Substitutions at the interface between a nanobody and FAD synthase

The target is FAD synthase from Candidatus Uhrbacteria: MAGKRVLVFGTFDGLHPGHYFFLRSAKARGDVLVVGVARDEHVNTLKQKRVGQILAQRMQALKNLPFVDEVHACDTELGSFDILKATNPDLIVVGHDQYELEQDLIRWMSEHDAYIPMLRIKKI

The starting binder is a nanobody (VHH): QVQLVESGGGLVQAGGSLRLSCAASGFTVSGNLAWWYRQAPGKEREWVAAIFGDDNIKWYADSVKGRFTISRDNAKNTVYLQMNSLKPEDTAVYYCNVDVFRPGRDIKSYWGQGTQVTVSA

Here is the predicted structure of the unmutated complex.
């Protein structure tokens, strides 16, 4: 039986306990955790800040985690969300401060007459 | 009953050491994410150490790296913070926090009541 696919997004530059919290929380909501990793050029945008680890290093660190099942580089074109078709998620999980990402996804879904449930990480 | 109980705080001179304990009941620490936070008067609460998973992956804030060591004893279901080379700046209430990951559900976060650490010059 095919497992429920959960997609998350992030930079994941030097994994810290907040990243583990986020990723583990997302994994708990499904069977297959798929991670979309922001590209170096997109992180280095207006502020001209460089990531501490290049994309390949950030992706490999995630692949080493036992609760991460798939790792994909995000699309080269911001806002295209072609990753959604490539990964076929059943659920998108966003972090507590990923409001812009959430709004971009809502806009994309509206423009493409698509619907993928979204969930914001919450503690109780 | 579900609870976290901290102990081991107290008054110590600069350069001294203390070991904090956080005993969990009603859930297991193993496989979950445990944290030590601290809050000094007039400051925001900040994490200082964390430990995750069966591999005992550990993190430390820069301000305590090399001086503090987080650990756990799964048989006693207890998390520890060994604090060495203490400085007056380490004076704070220290809190234990465990985030419990539950299949298909929101995370349940448990906090202890805190233990005072006071480091005199």
């Amino acid at each position: 039986m095919a497992g429920k696919r959960v997609l998350v997004f992030g930079t994941f530059d030097g994994l810290h306990p907040g990243h583990y919290f986020f990723l583990r929380s997302a994994k708990a909501r499904g069977d297959v955790l798929v991670v979309g990793v922001a590209r170096d050029e997109h992180v280095n945008t207006l502020k001209q800040k460089r990531v501490g680890q290049i994309l390949a290093q950030r992706m490999q660190a995630l692949k080493n985690l036992p609760f991460v099942d798939e790792v994909h580089a995000c699309d080269t074109e911001l806002g295209s969300f072609d990753i959604l078709k490539a990964t076929n998620p059943d659920l998108i999980v966003v972090g507590h401060d990923q409001y812009e990402l959430e709004q971009d996804l809502i806009r994309w879904m509206s423009e493409h007459d698509a619907y993928i449930p979204m969930l914001r990480i919450k503690k109780i | 009953q579900v609870q976290l109980v901290e102990s081991g705080g107290g008054l110590v001179q600069a350069g001294g050491s203390l070991r904090l304990s956080c005993a969990a009941s009603g859930f297991t620490v193993s496989g979950n994410l445990a944290w030590w936070y601290r809050q000094a008067p007039g400051k925001e609460r900040e994490w200082v150490a964390a430990i995750f998973g069966d591999d005992n992956i550990k993190w430390y804030a820069d301000s305590v790296k090399g001086r503090f060591t987080i650990s756990r004893d799964n048989a006693k279901n207890t998390v520890y913070l060994q604090m060495n080379s203490l400085k007056p700046e380490d004076t704070a209430v220290y809190y234990c926090n465990v985030d419990v990951f539950r299949p298909g559900r929101d995370i349940k976060s448990y906090w202890g009541q805190g233990t005072q650490v006071t480091v005199s010059a």

The site centers on a helical stretch of the target, with hydrophobic P17, Y20 and F21 followed by the more polar run from R24 to R29. Target loops add L15, H16, F67 and K123. The binder covers P17 and Y20 mainly with CDR2, helped by W35 and W47, while CDR3 lies along the helix from F21 to R29.

Residues are numbered sequentially along each chain, without an antibody numbering scheme, and every substitution is in the binder. All structures and effects on binding are computed, and none has been tested by experiment. Each variant is built from and compared with the current lead, initially the starting design.

What does F101W/D106F do in CDR3?

Result: Predicted affinity is much lower. In the current lead, F101 rests against target F21, R24 and S25, and D106 forms a salt bridge with target R29. The variant has no reliable placement. Tryptophan may crowd the helix and phenylalanine cannot pair with a charge, but the two effects cannot be separated.

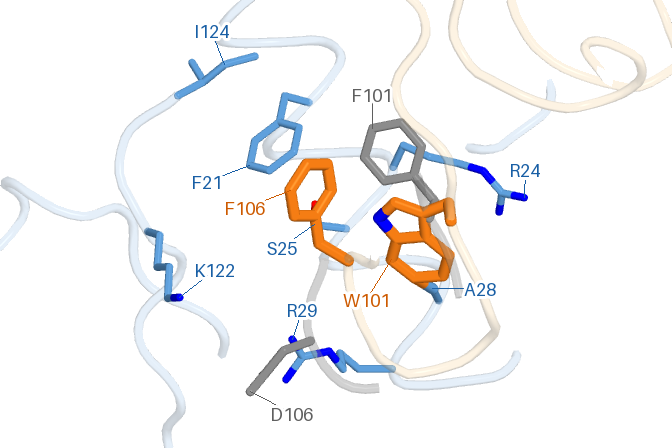
F101W/D106F is shown with old side chains in gray, new ones in orange and target residues, including F21, R24, S25 and R29, in blue. Each close-up shows one of several predicted models, with close polar atoms joined by dashes; the text counts only contacts that most of the models share.

How does F52L/F101R compare with the current lead?

Result: It ranks far lower and cannot be positioned with confidence. F52 in CDR2 normally meets target Y20, R24 and F67, so the variant removes two aromatic rings from the interface. Arginine at 101 would also bring a positive charge near target R24, which may add repulsion.

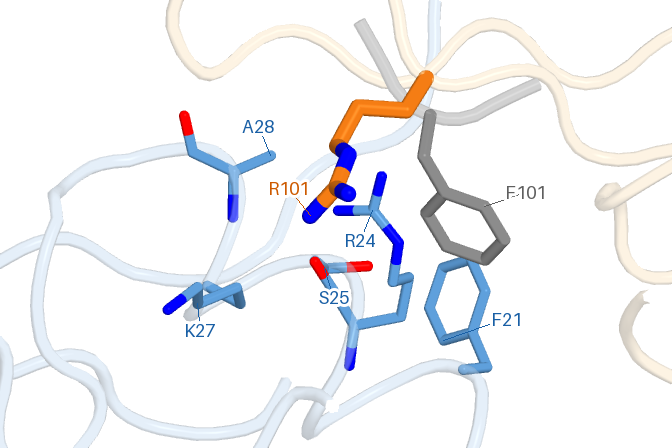
F101R is overlaid on the current lead's pose beside target F21, R24 and S25.

What follows from W35I/I107V?

Result: The calculation strongly disfavors the pair. Binder W35 in CDR1 covers target P17, and I107 in CDR3 touches target F21 and S25. Both replacements are hydrophobic but smaller, so they may leave gaps, although there is no dependable model to confirm this.

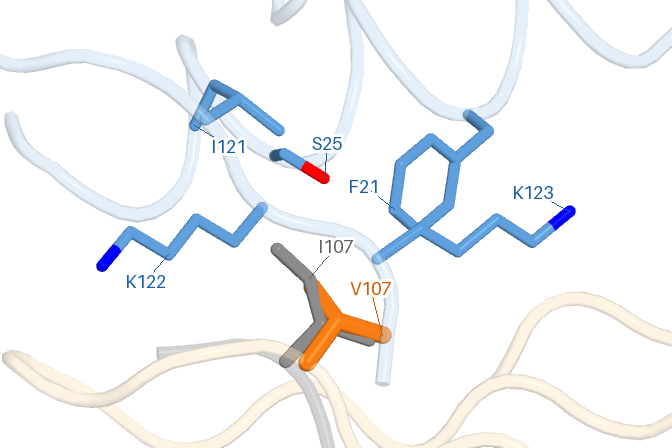
I107V appears with target F21, S25 and K123.

How does F52L/R105G affect the complex?

Result: It is predicted to destabilize the complex greatly, leaving the binding geometry uncertain. Binder R105 only grazes target R29, so it has little contact to lose, but glycine could loosen CDR3. Leucine at 52 also lacks the flat ring that lies against target Y20 and F67.

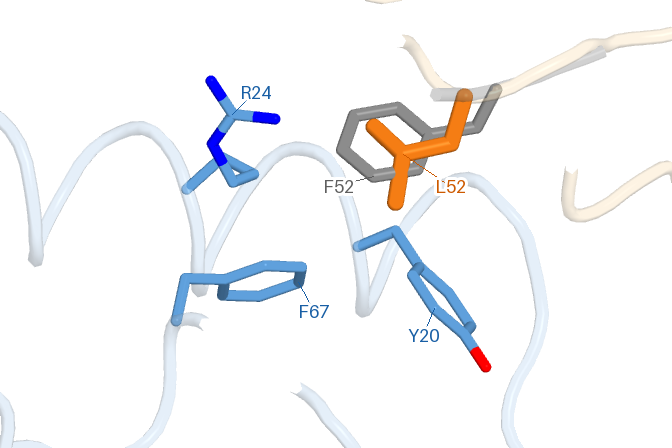
F52L is drawn among target Y20, R24 and F67.

What happens with I57R/S109V?

Result: Predicted binding is much weaker, and no convincing pose emerges. In the current lead, I57 sits against target Y20 and S109 against target K123. A long, charged arginine may be a poor substitute for compact hydrophobic packing, though the branched valine could also contribute.

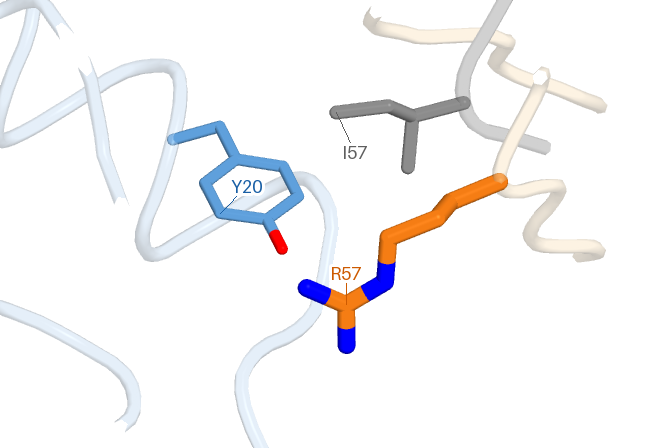
I57R is shown next to target Y20.

Where does D99E/R102N rank?

Result: It ranks far lower than the current lead. Binder D99 contacts target F21 and forms a salt bridge with K123, whereas R102 hardly reaches target A28. Glutamate keeps the charge but carries it one carbon farther out, which might spoil the fit. Without a trustworthy pose, the cause stays open.

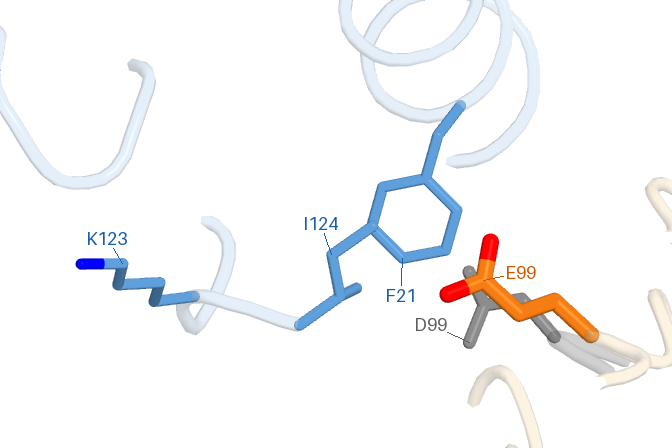
D99E appears beside target F21, K123 and I124.

What is the effect of F52I/R105Y?

Result: Predicted affinity is lower, so the starting design remains the current lead. I52 keeps the contact with target Y20 but loses R24 and F67, while Y105 brushes target R29 just as arginine does. This suggests that isoleucine cannot span the patch covered by the phenyl ring.

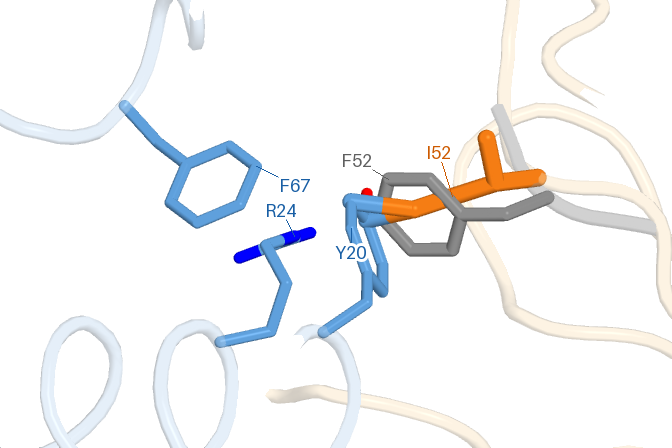
F52I is shown with target Y20, R24 and F67.

How does D99N/I107P fare?

Result: It is favored by the calculation and becomes the current lead. N99 stays against target F21 but gives up the salt bridge to K123, and P107 retains isoleucine's contacts with target F21 and S25. Elsewhere, binder W35 gains contact with target I124, while W47 loses target P17. These contacts do not clearly explain the gain. Proline may restrain CDR3 in a useful shape, but neither substitution is tested alone.

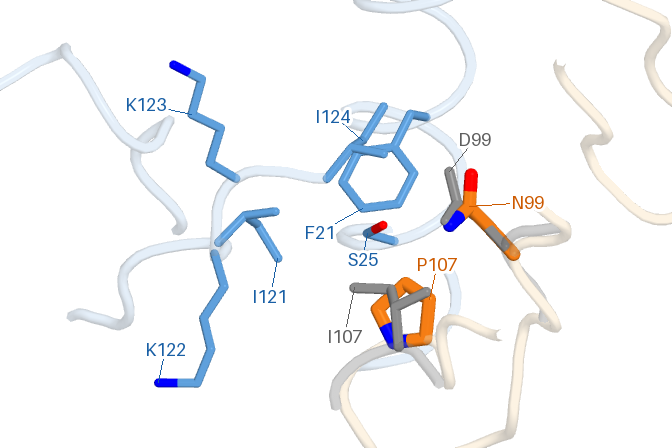
D99N/I107P is drawn with target F21, S25, K123 and I124.

What does F101W/R105W do to the current lead?

Result: Predicted binding becomes much weaker, with no settled placement. F101 again loses its fit against target F21, R24 and S25 to a larger ring, while R105, at the fringe of target A28 and R29, also becomes bulky. Both variants containing F101W fare poorly, which hints at limited room along the helix.

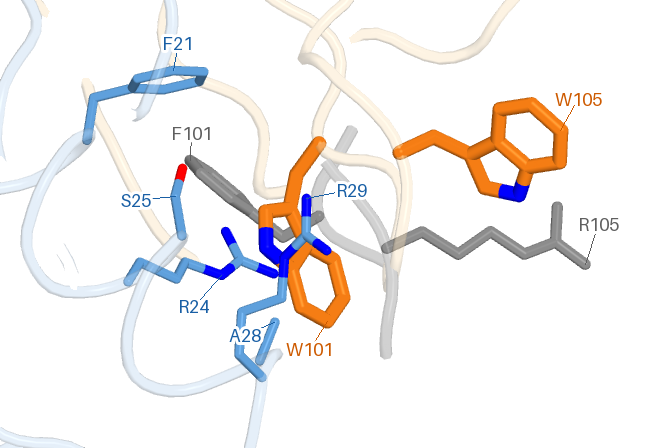
F101W/R105W appears along target F21, R24, S25, A28 and R29.

What follows from L33N/F101D?

Result: The variant ranks far lower, and its pose is unresolved. Binder L33 in CDR1 and F101 in CDR3 both contact target F21. An amide and a carboxylate are costly to remove from water, so they probably make poor partners for that nonpolar ring, even with target R24 nearby.

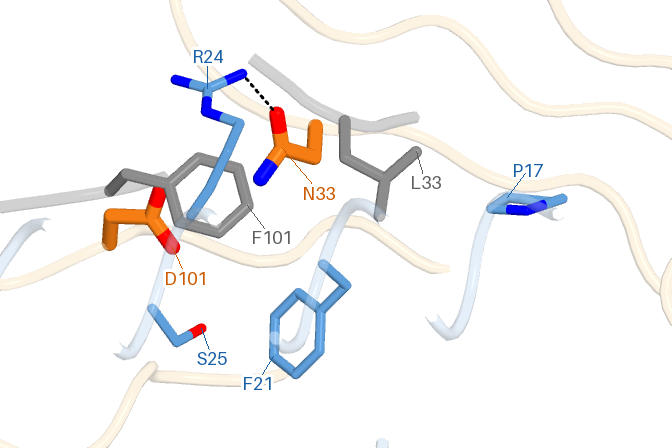
L33N/F101D is shown with target P17, F21, R24 and S25.

How does G104D/R105N affect the complex?

Result: A large destabilization is predicted. The backbone of binder G104 hydrogen bonds to the backbone of target A28 and to R29, while R105 makes only marginal contact. Glycine allows turns that other residues adopt with difficulty, so aspartate may distort this one, but the variant's model is too uncertain to tell.

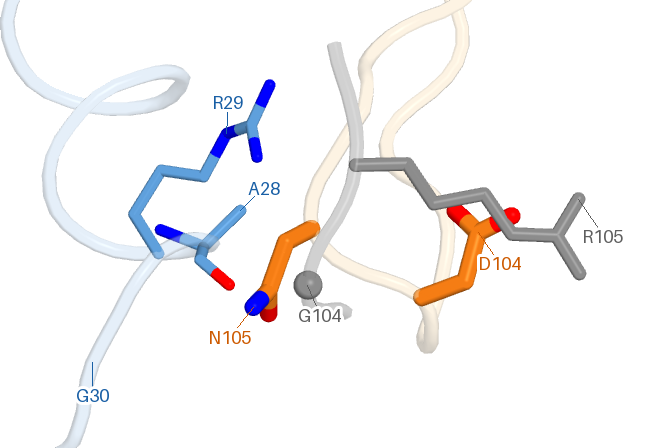
G104D/R105N is overlaid on the current lead's pose near target A28, R29 and G30.

Where does F52Q/N99M rank?

Result: It ranks far lower, with no well-defined complex. Glutamine puts a flexible polar group where F52 meets target Y20, R24 and F67. Methionine could in principle suit target F21, which N99 touches, but any such benefit is not apparent in this pair.

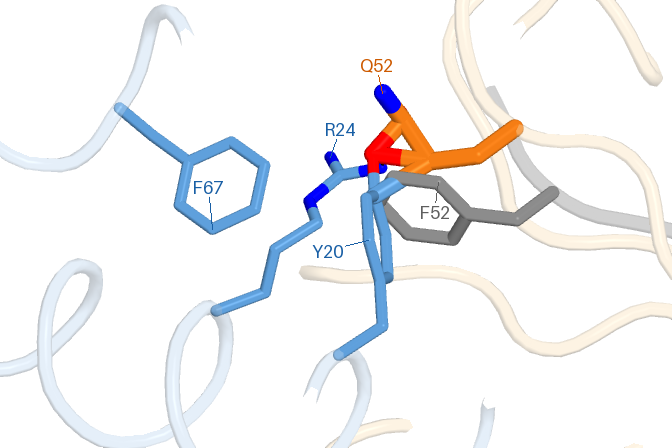
F52Q is drawn beside target Y20, R24 and F67.

What happens with F52K/G104T?

Result: Predicted affinity is much lower. Lysine replaces the ring at 52 with a positive charge near target R24, and threonine adds a branched side chain where the binder's backbone approaches target A28 and R29. Repulsion and loop strain are both plausible, though no reliable pose shows either.

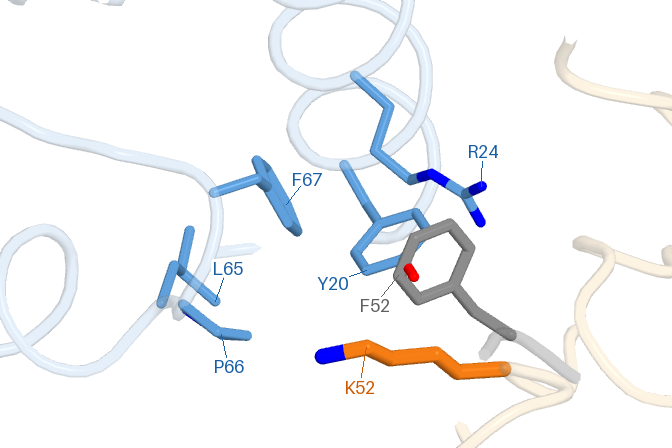
F52K appears with target Y20, R24, P66 and F67.

What is the effect of N99D/S109L?

Result: Predicted binding is stronger, and this variant becomes the current lead, carrying I107P/S109L relative to the start. S109 has no persistent target contact in the preceding lead, whereas L109 reaches target F21. The restored D99 also touches F21, without regaining its salt bridge. Binder W47 recovers target P17, and W59 gains a hydrogen bond to the backbone of target L15. Extra hydrophobic cover on F21 is a reasonable explanation, but the credit belongs to the pair.

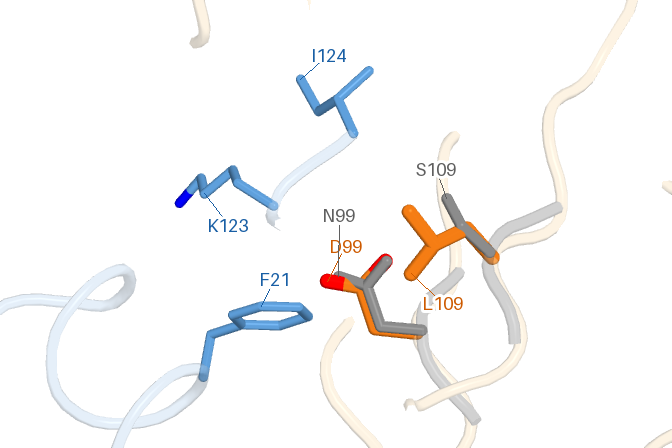
N99D/S109L is shown with target F21, K123 and I124.

How does L33F/R105W fare?

Result: It is strongly disfavored by the calculation, which finds no secure placement. L33 already lies against target F21, and phenylalanine may be too large for that space. Tryptophan replaces an arginine that only skims target A28 and R29, and its share of the loss is unknown.

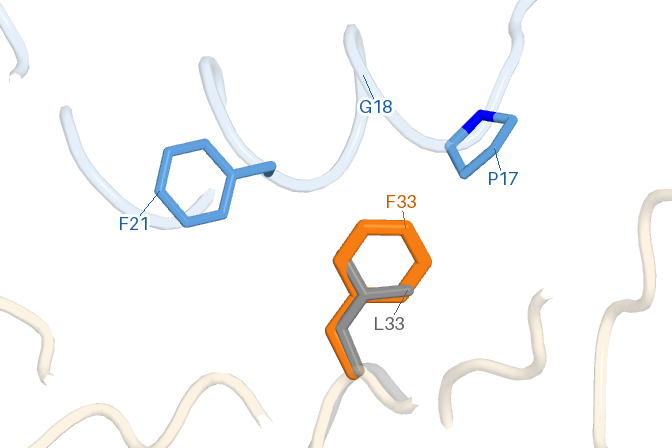
L33F is overlaid on the current lead's pose beside target P17, G18 and F21.

What does P103D/G104D do in CDR3?

Result: Predicted binding is far weaker, and the pose is uncertain. Binder P103 scarcely contacts target A28, but G104 makes a backbone hydrogen bond with it. Replacing a proline and glycine with neighboring negative charges may reshape the turn that presents this bond.

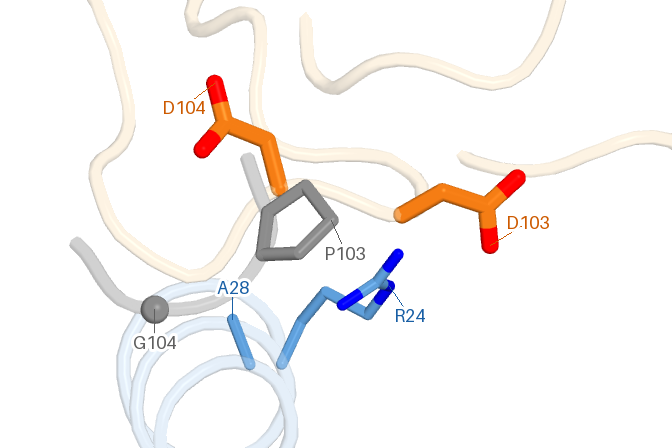
P103D/G104D is overlaid on the current lead's pose near target R24 and A28.

How does F52L/D106N compare with the current lead?

Result: It ranks far lower and yields no dependable geometry. Leucine removes the ring that now contacts target Y20 and F67, and asparagine removes the charge that pairs with target R29. F52L has fared poorly with three different partners, which casts suspicion on it without isolating it.

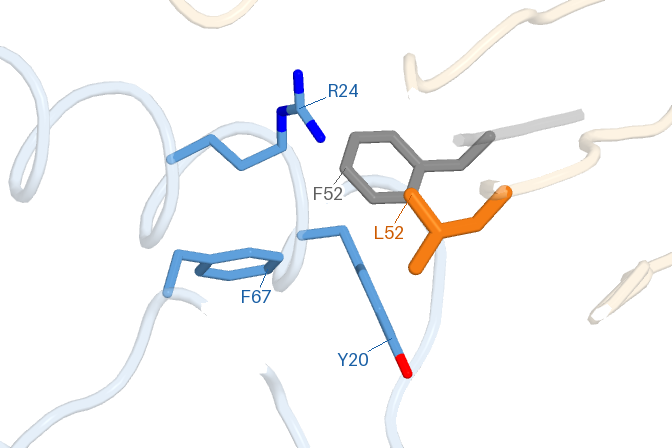
F52L is shown against target Y20, R24 and F67.

What follows from D106G/P107I?

Result: Predicted affinity is higher, and the variant becomes the current lead. Position 106 exchanges its salt bridge to target R29 for a hydrogen bond between its own backbone and that of target A28. I107 lies against target R24, S25 and A28, whereas proline touches F21 and S25. Since the starting isoleucine also touches F21 and S25, the loop seems to have shifted, perhaps helped by glycine's flexibility.

The changes extend beyond CDR3. Binder N32 and Y37 gain hydrogen bonds to target R24 and K123, respectively, and L33 reaches target Y20. In exchange, binder I57 leaves target Y20, F101 leaves target F21, and W59 loses its bond to target L15.

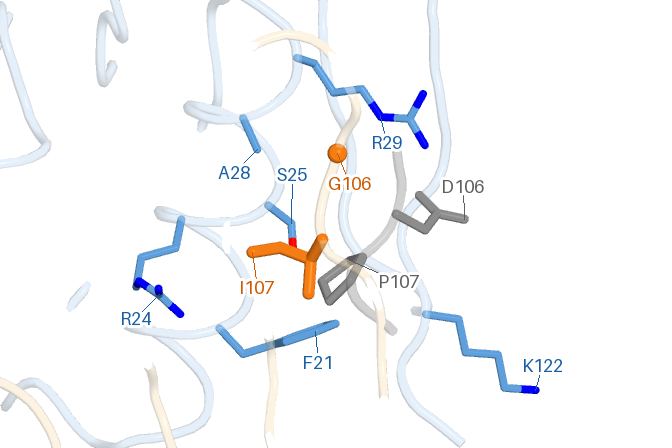
D106G/P107I is drawn with target F21, R24, S25, A28 and R29.

The best design overall has this sequence: QVQLVESGGGLVQAGGSLRLSCAASGFTVSGNLAWWYRQAPGKEREWVAAIFGDDNIKWYADSVKGRFTISRDNAKNTVYLQMNSLKPEDTAVYYCNVDVFRPGRGIKLYWGQGTQVTVSA

It ranks far higher than the start, and its interface is modeled with confidence. Positions 99 and 107 have returned to their original residues, so the net change is just D106G/S109L.

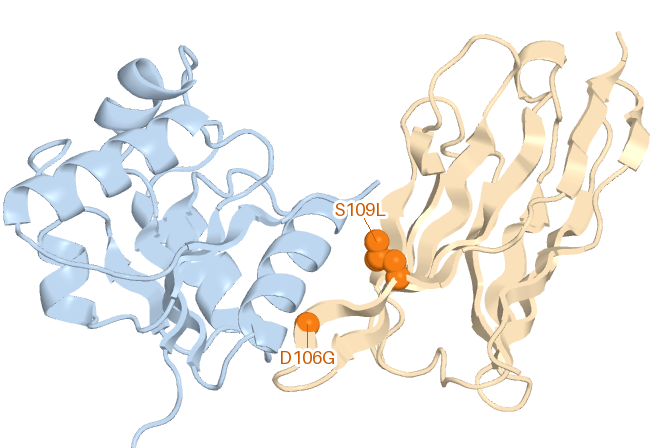
The whole final complex shows the target in pale blue and the binder in pale orange, with the D106G/S109L positions as orange spheres.

Against this target, the predictions favor a closely fitted hydrophobic surface over P17, Y20 and F21. Binder W35, W47, A50 and W59 surround target P17, and L33 spans target Y20 and F21. Phenylalanine is the preferred residue among those tried at binder position 52, facing target Y20, R24 and F67, and at 101, facing target R24, K27 and A28.

They also favor a CDR3 that brings its backbone to the helix. Binder G104, R105 and G106 all hydrogen bond to the backbone of target A28, with aliphatic I107 against the helix and L109 now against target K123. Polar side chains complete the interface: binder N32 bonds to target R24, while Y37, N97 and the acidic D99 engage target K123. The salt bridge to target R29 appears dispensable.

The calculation disfavors variants that remove the ring at 52, put a larger or charged residue at 101, make 33 polar or bulkier, or give 104 a side chain. Every variant replacing R105 also ranks lower. Because substitutions are tested in pairs, these are inferred preferences, best supported where the same position fares poorly with several different partners.